Student: The target is a condensation domain-containing protein from a Pseudonocardiales bacterium, with this sequence: MSGDPGNAHGLGDTHRQFKGDGMSNNQYRSLPLTAAQTGMWFAQQLDPSNPSYKAVEYIELRGPVDLKLIEAALRQTVADTDALRLHVQADDEHVWQNVEGFVDWLLPMMDLRDAADPWTRAQEWMRADLSRPFDLTRGPMFTLTVLQLAADHFLLHCSAHHLTMDGFGFSLFVRRVSQVYTC

The starting design is a 73-residue minibinder: MRERRFVPSPLAIVFYFDPDDGNVVLRLVDPADVNETRSKNSIVIIIYSLAEDDDDAAPPAPEFFEELLRRLR

Predicted complex (target, then binder):
């Protein structure tokens, strides 16, 4: 374990904290925000419902997709990517980020196959999602949702706060899917 | 406030996989040609990114796809 809890001066040191009274442990590291993250944090606080700080992408998948493999790849990506496991903590004088060792998240599945126009219904849902804020102090600052349009036609929707932009993108997902299918 | 819209990638990614040995071949194809390149052993991927408006809509950067292909090879 690098980093000493009493060492306030360590370069590259990781400060670990535990939550809970022994019923569950989720270790995390505390880090300063970068200058860009700090500006983004305060801009969001001035306008809490402003959706401009969401980054949204979706992936259209056509073919014999195995959703269990997709979920496994996504969970590995989150586990491997510190920026997807952060939350912000603030007090009266300081703001910083905590990178959690584990985050609990769900992969909801929306079955749109019975809709008259599944594509349009999916677009409507994704546009409505733009207005849903993240709780930056609780996390996770991302959501992933699968929308099924037909037997072999899916959309994988990813929404994330700009505070995490270095950590999530379709490149990590595509890489992980390739690795899973070659095992 | 500007209305943002989803912009598709200019190319589709097609994964061809061999179910016998698990090898994966990845190709970039024009989305118009996807039906001609599909098979039961392939998955087609098109990536959509949120853009700020129609005049300023930007597809995902081409260098991103090139980097992805490098990492997968």
């Amino acid at each position: 374990m690098s980093g000493d809890p009493g060492n306030a001066h360590g370069l590259g040191d990781t400060h670990r904290q535990f939550k809970g009274d022994g019923m569950s442990n989720n270790q995390y590291r505390s880090l300063p925000l970068t200058a860009a993250q700090t500006g983004m944090w305060f801009a969001q606080q001035l306008d809490p419902s402003n959706p401009s700080y969401k980054a949204v992408e979706y992936i259209e998948l056509r073919g014999p997709v195995d959703l269990k493999l997709i979920e496994a790849a996504l969970r590995q990506t989150v586990a491997d990517t510190d920026a997807l496991r952060l939350h912000v903590q603030a007090d009266d004088e300081h703001v910083w980020q905590n990178v959690e060792g584990f985050v609990d998240w769900l992969l909801p599945m929306m079955d749109l196959r019975d809709a008259a126009d599944p594509w349009t219904r999916a677009q409507e849902w994704m546009r409505a999602d733009l207005s849903r804020p993240f709780d930056l102090t609780r996390g996770p600052m991302f959501t992933l949702t699968v929308l099924q349009l037909a037997a072999d036609h899916f959309l994988l929707h990813c929404s994330a706060h700009h505070l995490t932009m270095d950590g999530f993108g379709f490149s990590l997902f595509v890489r992980r899917v390739s690795q899973v299918y070659t095992c | 406030m500007r209305e943002r819209r989803f912009v598709p990638s200019p190319l589709a990614i097609v994964f061809y996989f061999d179910p016998d040995d698990g090898n994966v071949v990845l190709r970039l194809v024009d989305p118009a040609d996807v039906n001609e390149t599909r098979s039961k052993n392939s998955i087609v991927i098109i990536i959509y990114s949120l853009a700020e408006d129609d005049d300023d809509a930007a597809p995902p950067a081409p260098e991103f796809f090139e980097e992805l292909l490098r990492r997968l090879r």

Where do they meet?

Tutor: The binder's fourth strand pairs with a target strand, with backbone hydrogen bonds from binder V44, I46, Y48 and L50 to target R62, E60, Y58 and V56, respectively. Beside this pairing, the binder's helix lies against a target helix carrying F170, S171, V174, R175 and S178. Both the structures and the effects on binding are computational predictions, not experimental measurements.

Student: With the starting design as our baseline, what does Y48I in the fourth strand do?

Tutor: That variant is expected to be a much weaker binder. The tyrosine rests against target Y58, E60 and W119 and hydrogen bonds to E60. Isoleucine has neither the ring nor the hydroxyl, which may contribute, but the variant cannot be placed reliably on the target, so its contacts are unknown.

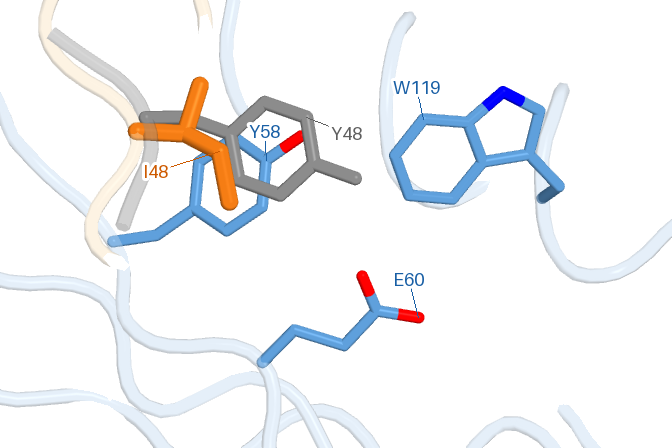
Y48I is shown with target Y58, E60 and W119, with the old side chain in gray, the new one in orange and target residues in blue. Dashes in these pictures mark polar contacts in a single prediction; the text counts only contacts that most of the models share.

Student: What about R71E, in the binder's helix?

Tutor: This one is expected to be a stronger binder, and it becomes the baseline. The arginine sits close to target R175, positive against positive, whereas glutamate forms a salt bridge with it. Turning repulsion into attraction probably explains the gain, even though binder F64 loses its contact with target F170.

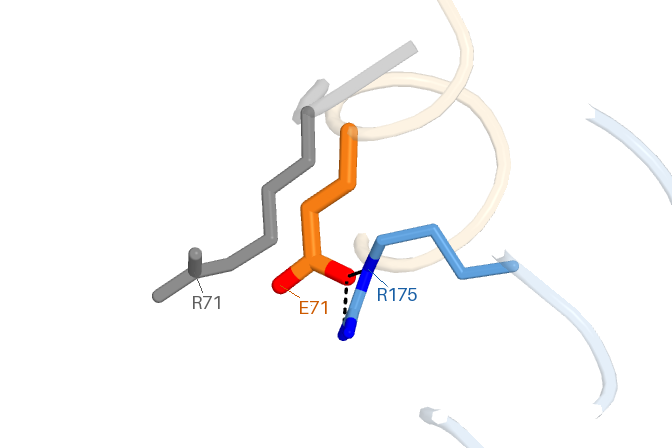
R71E is shown with target R175.

Student: Suppose F6A in the first strand, E52T in a loop and E71Y come together.

Tutor: A much weaker binder is expected. In the baseline, binder F6 lies against target V56, Y58 and M126, E71 pairs with target R175, and E52 has no lasting contact. The variant has no dependable bound arrangement. Losing the F6 ring or the salt bridge could each be responsible, and their effects cannot be separated.

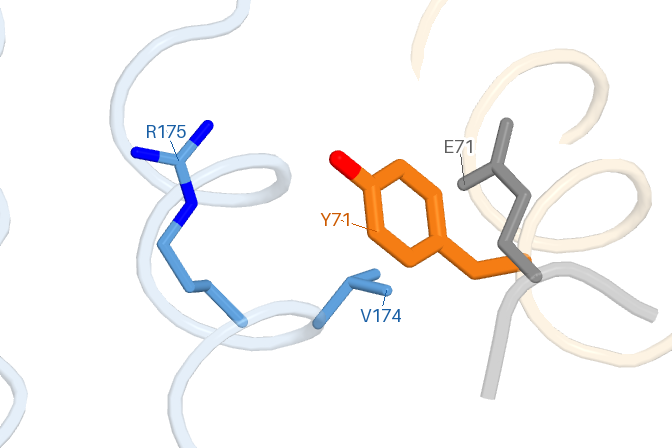
E71Y is shown with target V174 and R175.

Student: How do L26F in the third strand and S42L in the fourth fare?

Tutor: The pair is expected to make a weaker binder. Binder position 26 touches target T182 with either side chain, and position 42 only grazes target R62, G63 and P64 before and after. The contacts do not explain the decline.

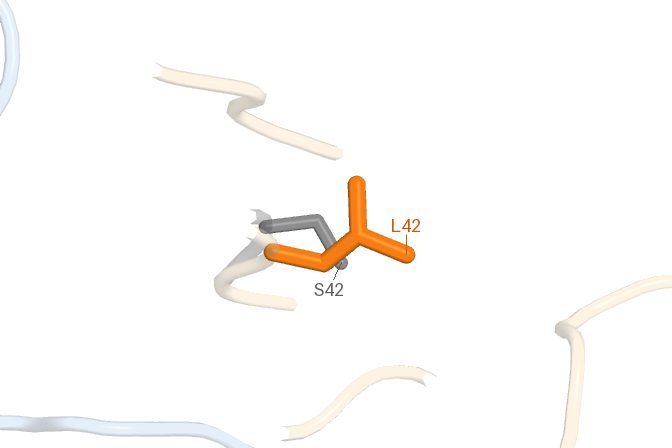
S42L is shown, with no target residue near enough to draw.

Student: And I46V in the fourth strand with L68Y in the helix?

Tutor: That variant is expected to be a far weaker binder, and its placement on the target is uncertain. In the baseline, binder I46 makes a backbone hydrogen bond with target E60, while L68 just brushes target V174. Tyrosine may be too bulky between the helices, or valine may leave the strand less well packed, but neither idea is tested alone.

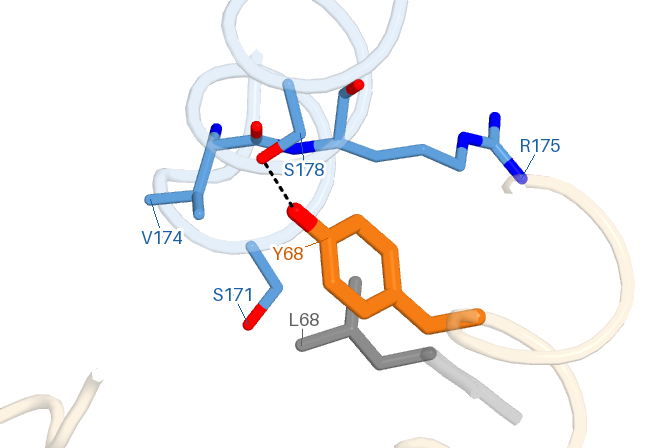
L68Y is shown with target S171, V174, R175 and S178.

Student: What happens with L26H, Y48V and E71W?

Tutor: Together they are expected to give a much weaker binder. Histidine loses the leucine's contact with target T182. Valine keeps the backbone bond and packing with target Y58, but gives up the packing and hydrogen bond with E60. Tryptophan lies against target R175 and Q179 without a salt bridge. Any of these losses could matter, and new contacts from binder I45 to target S178 and binder I47 to target E57 apparently do not compensate.

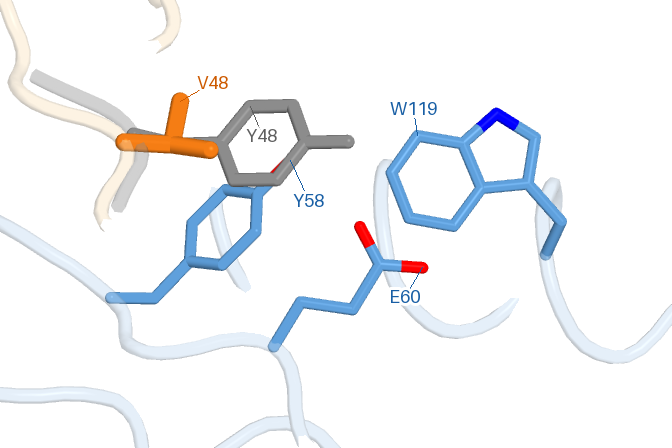
Y48V is shown with target Y58, E60 and W119.

Student: How about S49E in the fourth strand, with the loop mutations E3D and E52V?

Tutor: The result is expected to be a weaker binder. Neither loop position holds a steady contact in the baseline or the variant. Binder S49 hydrogen bonds to target E57, and glutamate replaces that bond with a negative charge beside another. Repulsion is the likeliest cause, although S49E is not isolated.

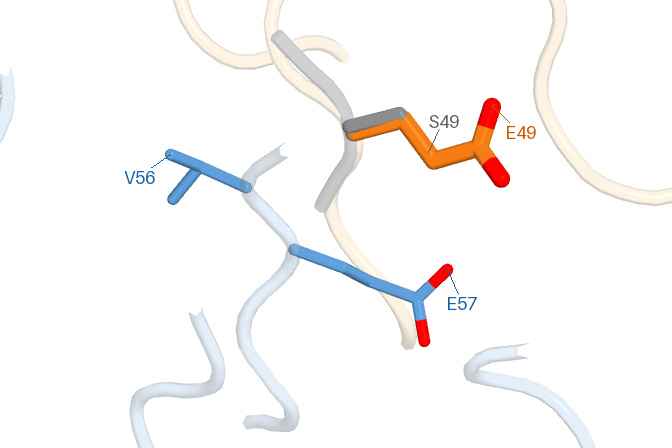
S49E is shown with target V56 and E57.

Student: What does Y48G do by itself?

Tutor: It is expected to yield a weaker binder. Glycine keeps the backbone bond to target Y58 but loses the side-chain contacts with Y58 and E60. Binder F6 shifts from target V56 toward Q123 and R127, and binder S49 loses its hydrogen bond to target E57. The penalty is smaller than for isoleucine, which suggests that a side chain branching close to the backbone has a cost beyond the missing tyrosine.

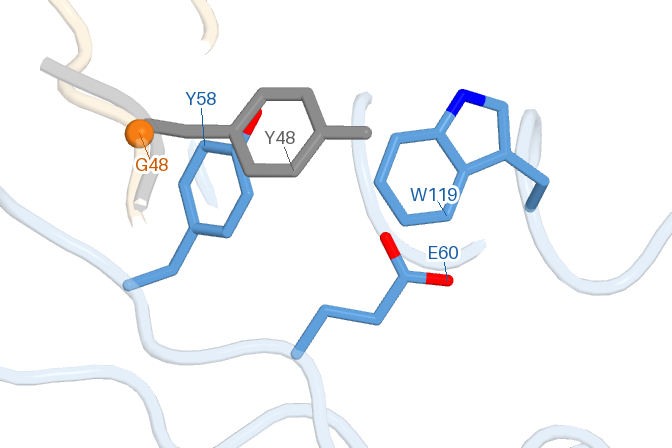
Y48G is shown with target Y58, E60 and W119.

Student: And F64T, in the binder's helix?

Tutor: Here a weaker binder is expected. Phenylalanine leans on target S171, while the smaller, more polar threonine makes no consistent contact. Binder F15 and F17 also lose touch with target Y181, and binder I47 with target V174, so the ring may help seat the neighboring hydrophobic residues.

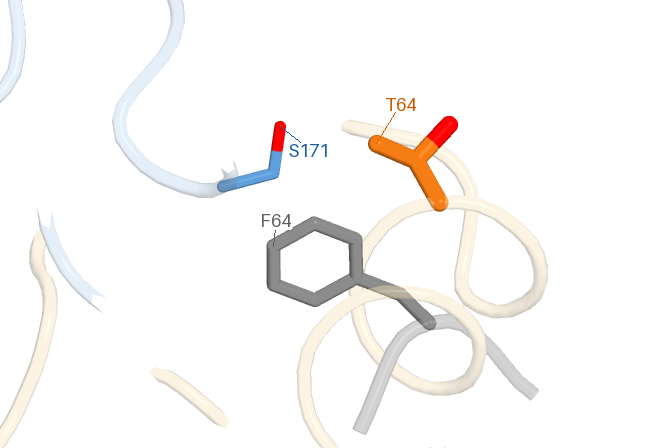
F64T is shown with target S171.

Student: What if I46T is combined with L72S, near the end of the helix?

Tutor: That combination is expected to be a much weaker binder. Threonine preserves the backbone bond with target E60. Binder position 72 trades contact with target S178 for T182, and binder F15 comes away from target Y181. Both mutations replace a hydrophobic side chain with a smaller polar one, so poorer packing at either site is plausible.

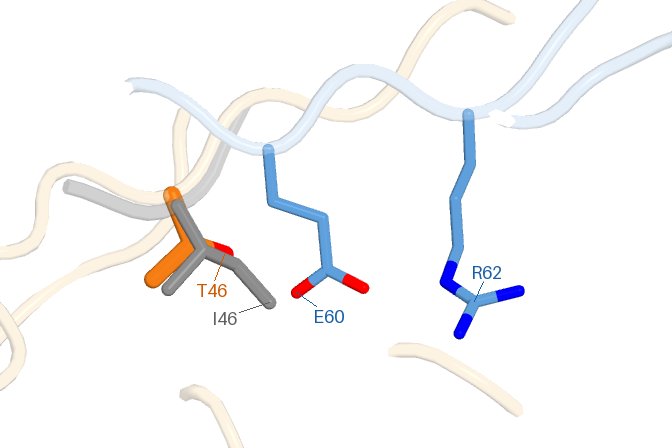
I46T is shown with target E60 and R62.

Student: What comes of I13N, in the second strand?

Tutor: A far weaker binder is expected, with no trustworthy model of the complex. Binder I13 only skims target V174, so direct contact hardly accounts for so large an effect. It may instead support the binder's own hydrophobic core, where a polar amide would fit poorly.

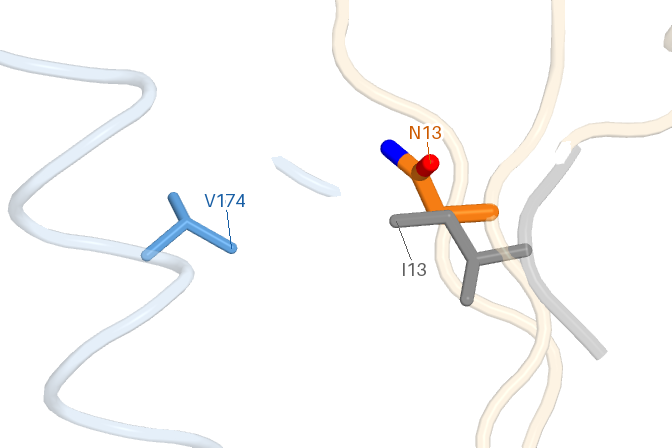
I13N is shown with target V174.

Student: Take P10R, in a loop, together with Y48G and S49R.

Tutor: This variant is expected to be a weaker binder. Binder position 10 has no steady contact either way. R49 forms a salt bridge with target E57 in place of the serine's hydrogen bond, while G48 again loses the side-chain contacts with target Y58 and E60. The new charge pair seems insufficient to offset the accompanying changes.

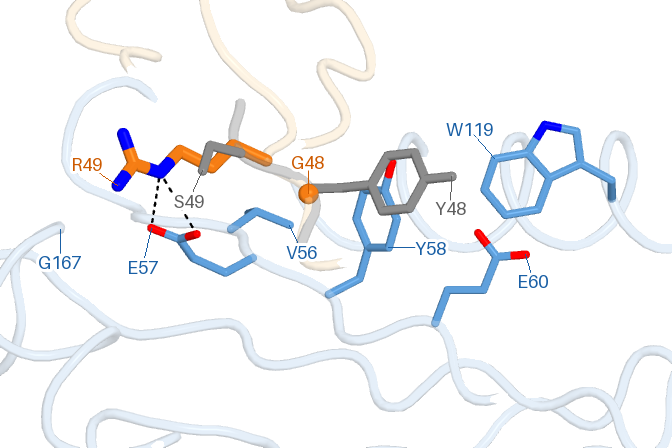
Y48G and S49R are shown with target V56, E57, Y58, E60, W119 and G167.

Student: What about the loop mutation R38L with S42V?

Tutor: They are expected to produce a stronger binder, and both join R71E in the baseline. Binder R38 has no stable contact, but leucine settles against target R62, plausibly using the arginine's hydrocarbon stem without bringing a like charge near it. Valine, like serine, scarcely reaches target R62, G63 and P64, though its preference for strands could steady the binder. Neither mutation can take the credit alone.

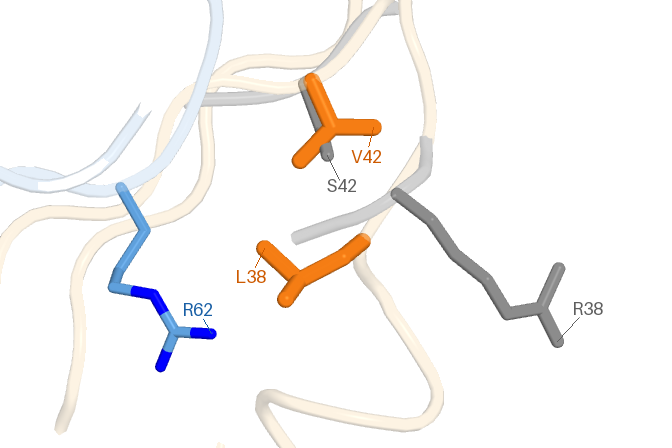
S42V and R38L are shown with target R62.

Student: How does P8K in the first strand do, with K40P in a loop and Y48G?

Tutor: The variant is expected to be a stronger binder, so all three enter the baseline. Glycine keeps its backbone bond to target Y58 and gives up the tyrosine's side-chain contacts with Y58, E60 and W119. Binder K8, however, forms a salt bridge with target E60, where proline has no regular contact. Binder position 40 stays at the fringe of target P64. Elsewhere, binder R4 gains hydrogen bonds to the backbone of target P51 and K54 and contact with L130, while binder F6 loses target V56 and Y58.

Since Y48G alone is unfavorable on an earlier baseline, lysine may be taking over as the partner of target E60, perhaps using space the tyrosine vacates. P40 might also stiffen its loop. Both explanations are inferences.

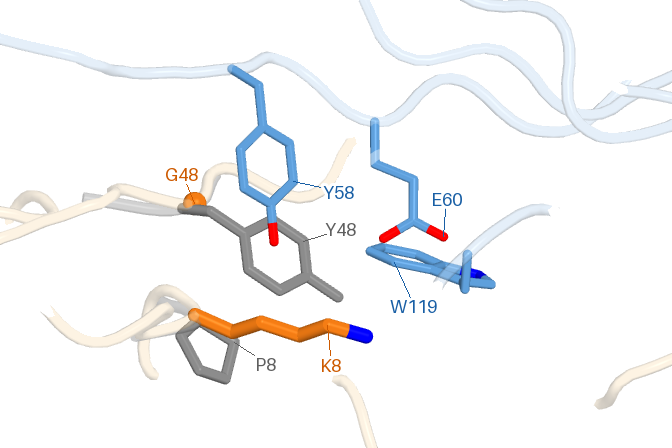
Y48G and P8K are shown with target Y58, E60 and W119.

Student: And I47V in the fourth strand with L72F?

Tutor: That is expected to be a much weaker binder, so the baseline stands. Binder I47 touches target F170 and V174, but the shorter valine reaches only F170. F72 meets target S178, Q179 and T182, just as leucine does. Binder F15, L26 and N35 lose contacts with target Y181, T182 and R62, respectively, although binder E67 gains a salt bridge with target R175. A gap at 47, extra bulk at 72 or both may disturb the fit.

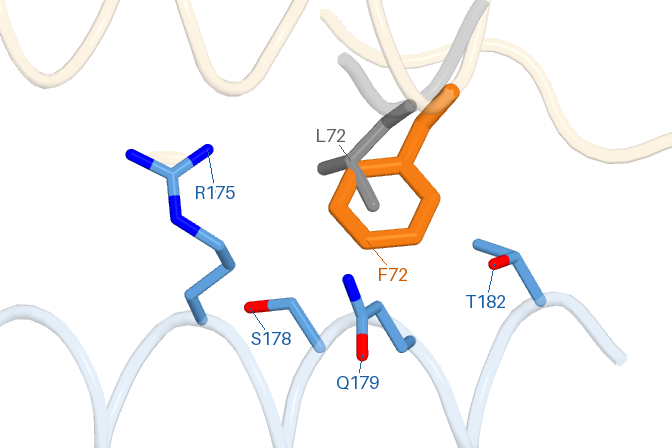
L72F is shown with target R175, S178, Q179 and T182.

Student: Which design comes out best overall?

Tutor: The one carrying P8K, R38L, K40P, S42V, Y48G and R71E. It is expected to be a much stronger binder than the start, and its interface is modeled with confidence.

Its sequence is: MRERRFVKSPLAIVFYFDPDDGNVVLRLVDPADVNETLSPNVIVIIIGSLAEDDDDAAPPAPEFFEELLRELR

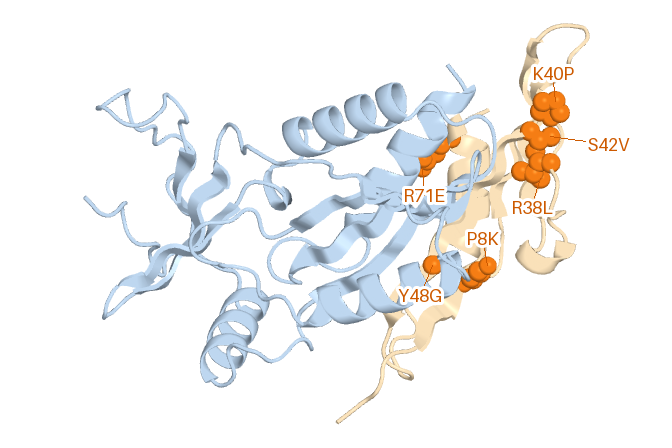
The whole final complex is shown with the target in pale blue, the binder in pale orange and side chains that differ from the start as orange spheres.

Student: What does this target want from a binder?

Tutor: The predictions favor a strand whose backbone, at binder positions 44, 46, 48 and 50, pairs with the target from R62 to V56. Alongside it they favor closely fitted hydrophobic side chains against the target helix: aromatic at binder 15, 17 and 64, and aliphatic at 26, 45, 47, 68 and 72. The best design also keeps binder F6 against target M126 and places L38 against target R62.

Around that packing, they favor complementary polar partners. The clearest case is glutamate at binder 71 facing target R175. Serine at binder 49 suits target E57, and target E60 appears to want a side-chain partner, either tyrosine at binder 48 or lysine at 8 alongside glycine at 48.

They disfavor like charges beside target R175 and probably E57, isoleucine and possibly valine at binder 48, and small polar replacements for binder I13 or F64. Changes of size or polarity at binder 6, 26, 46, 47, 68 and 72 also look risky, though that evidence comes only from combined mutations.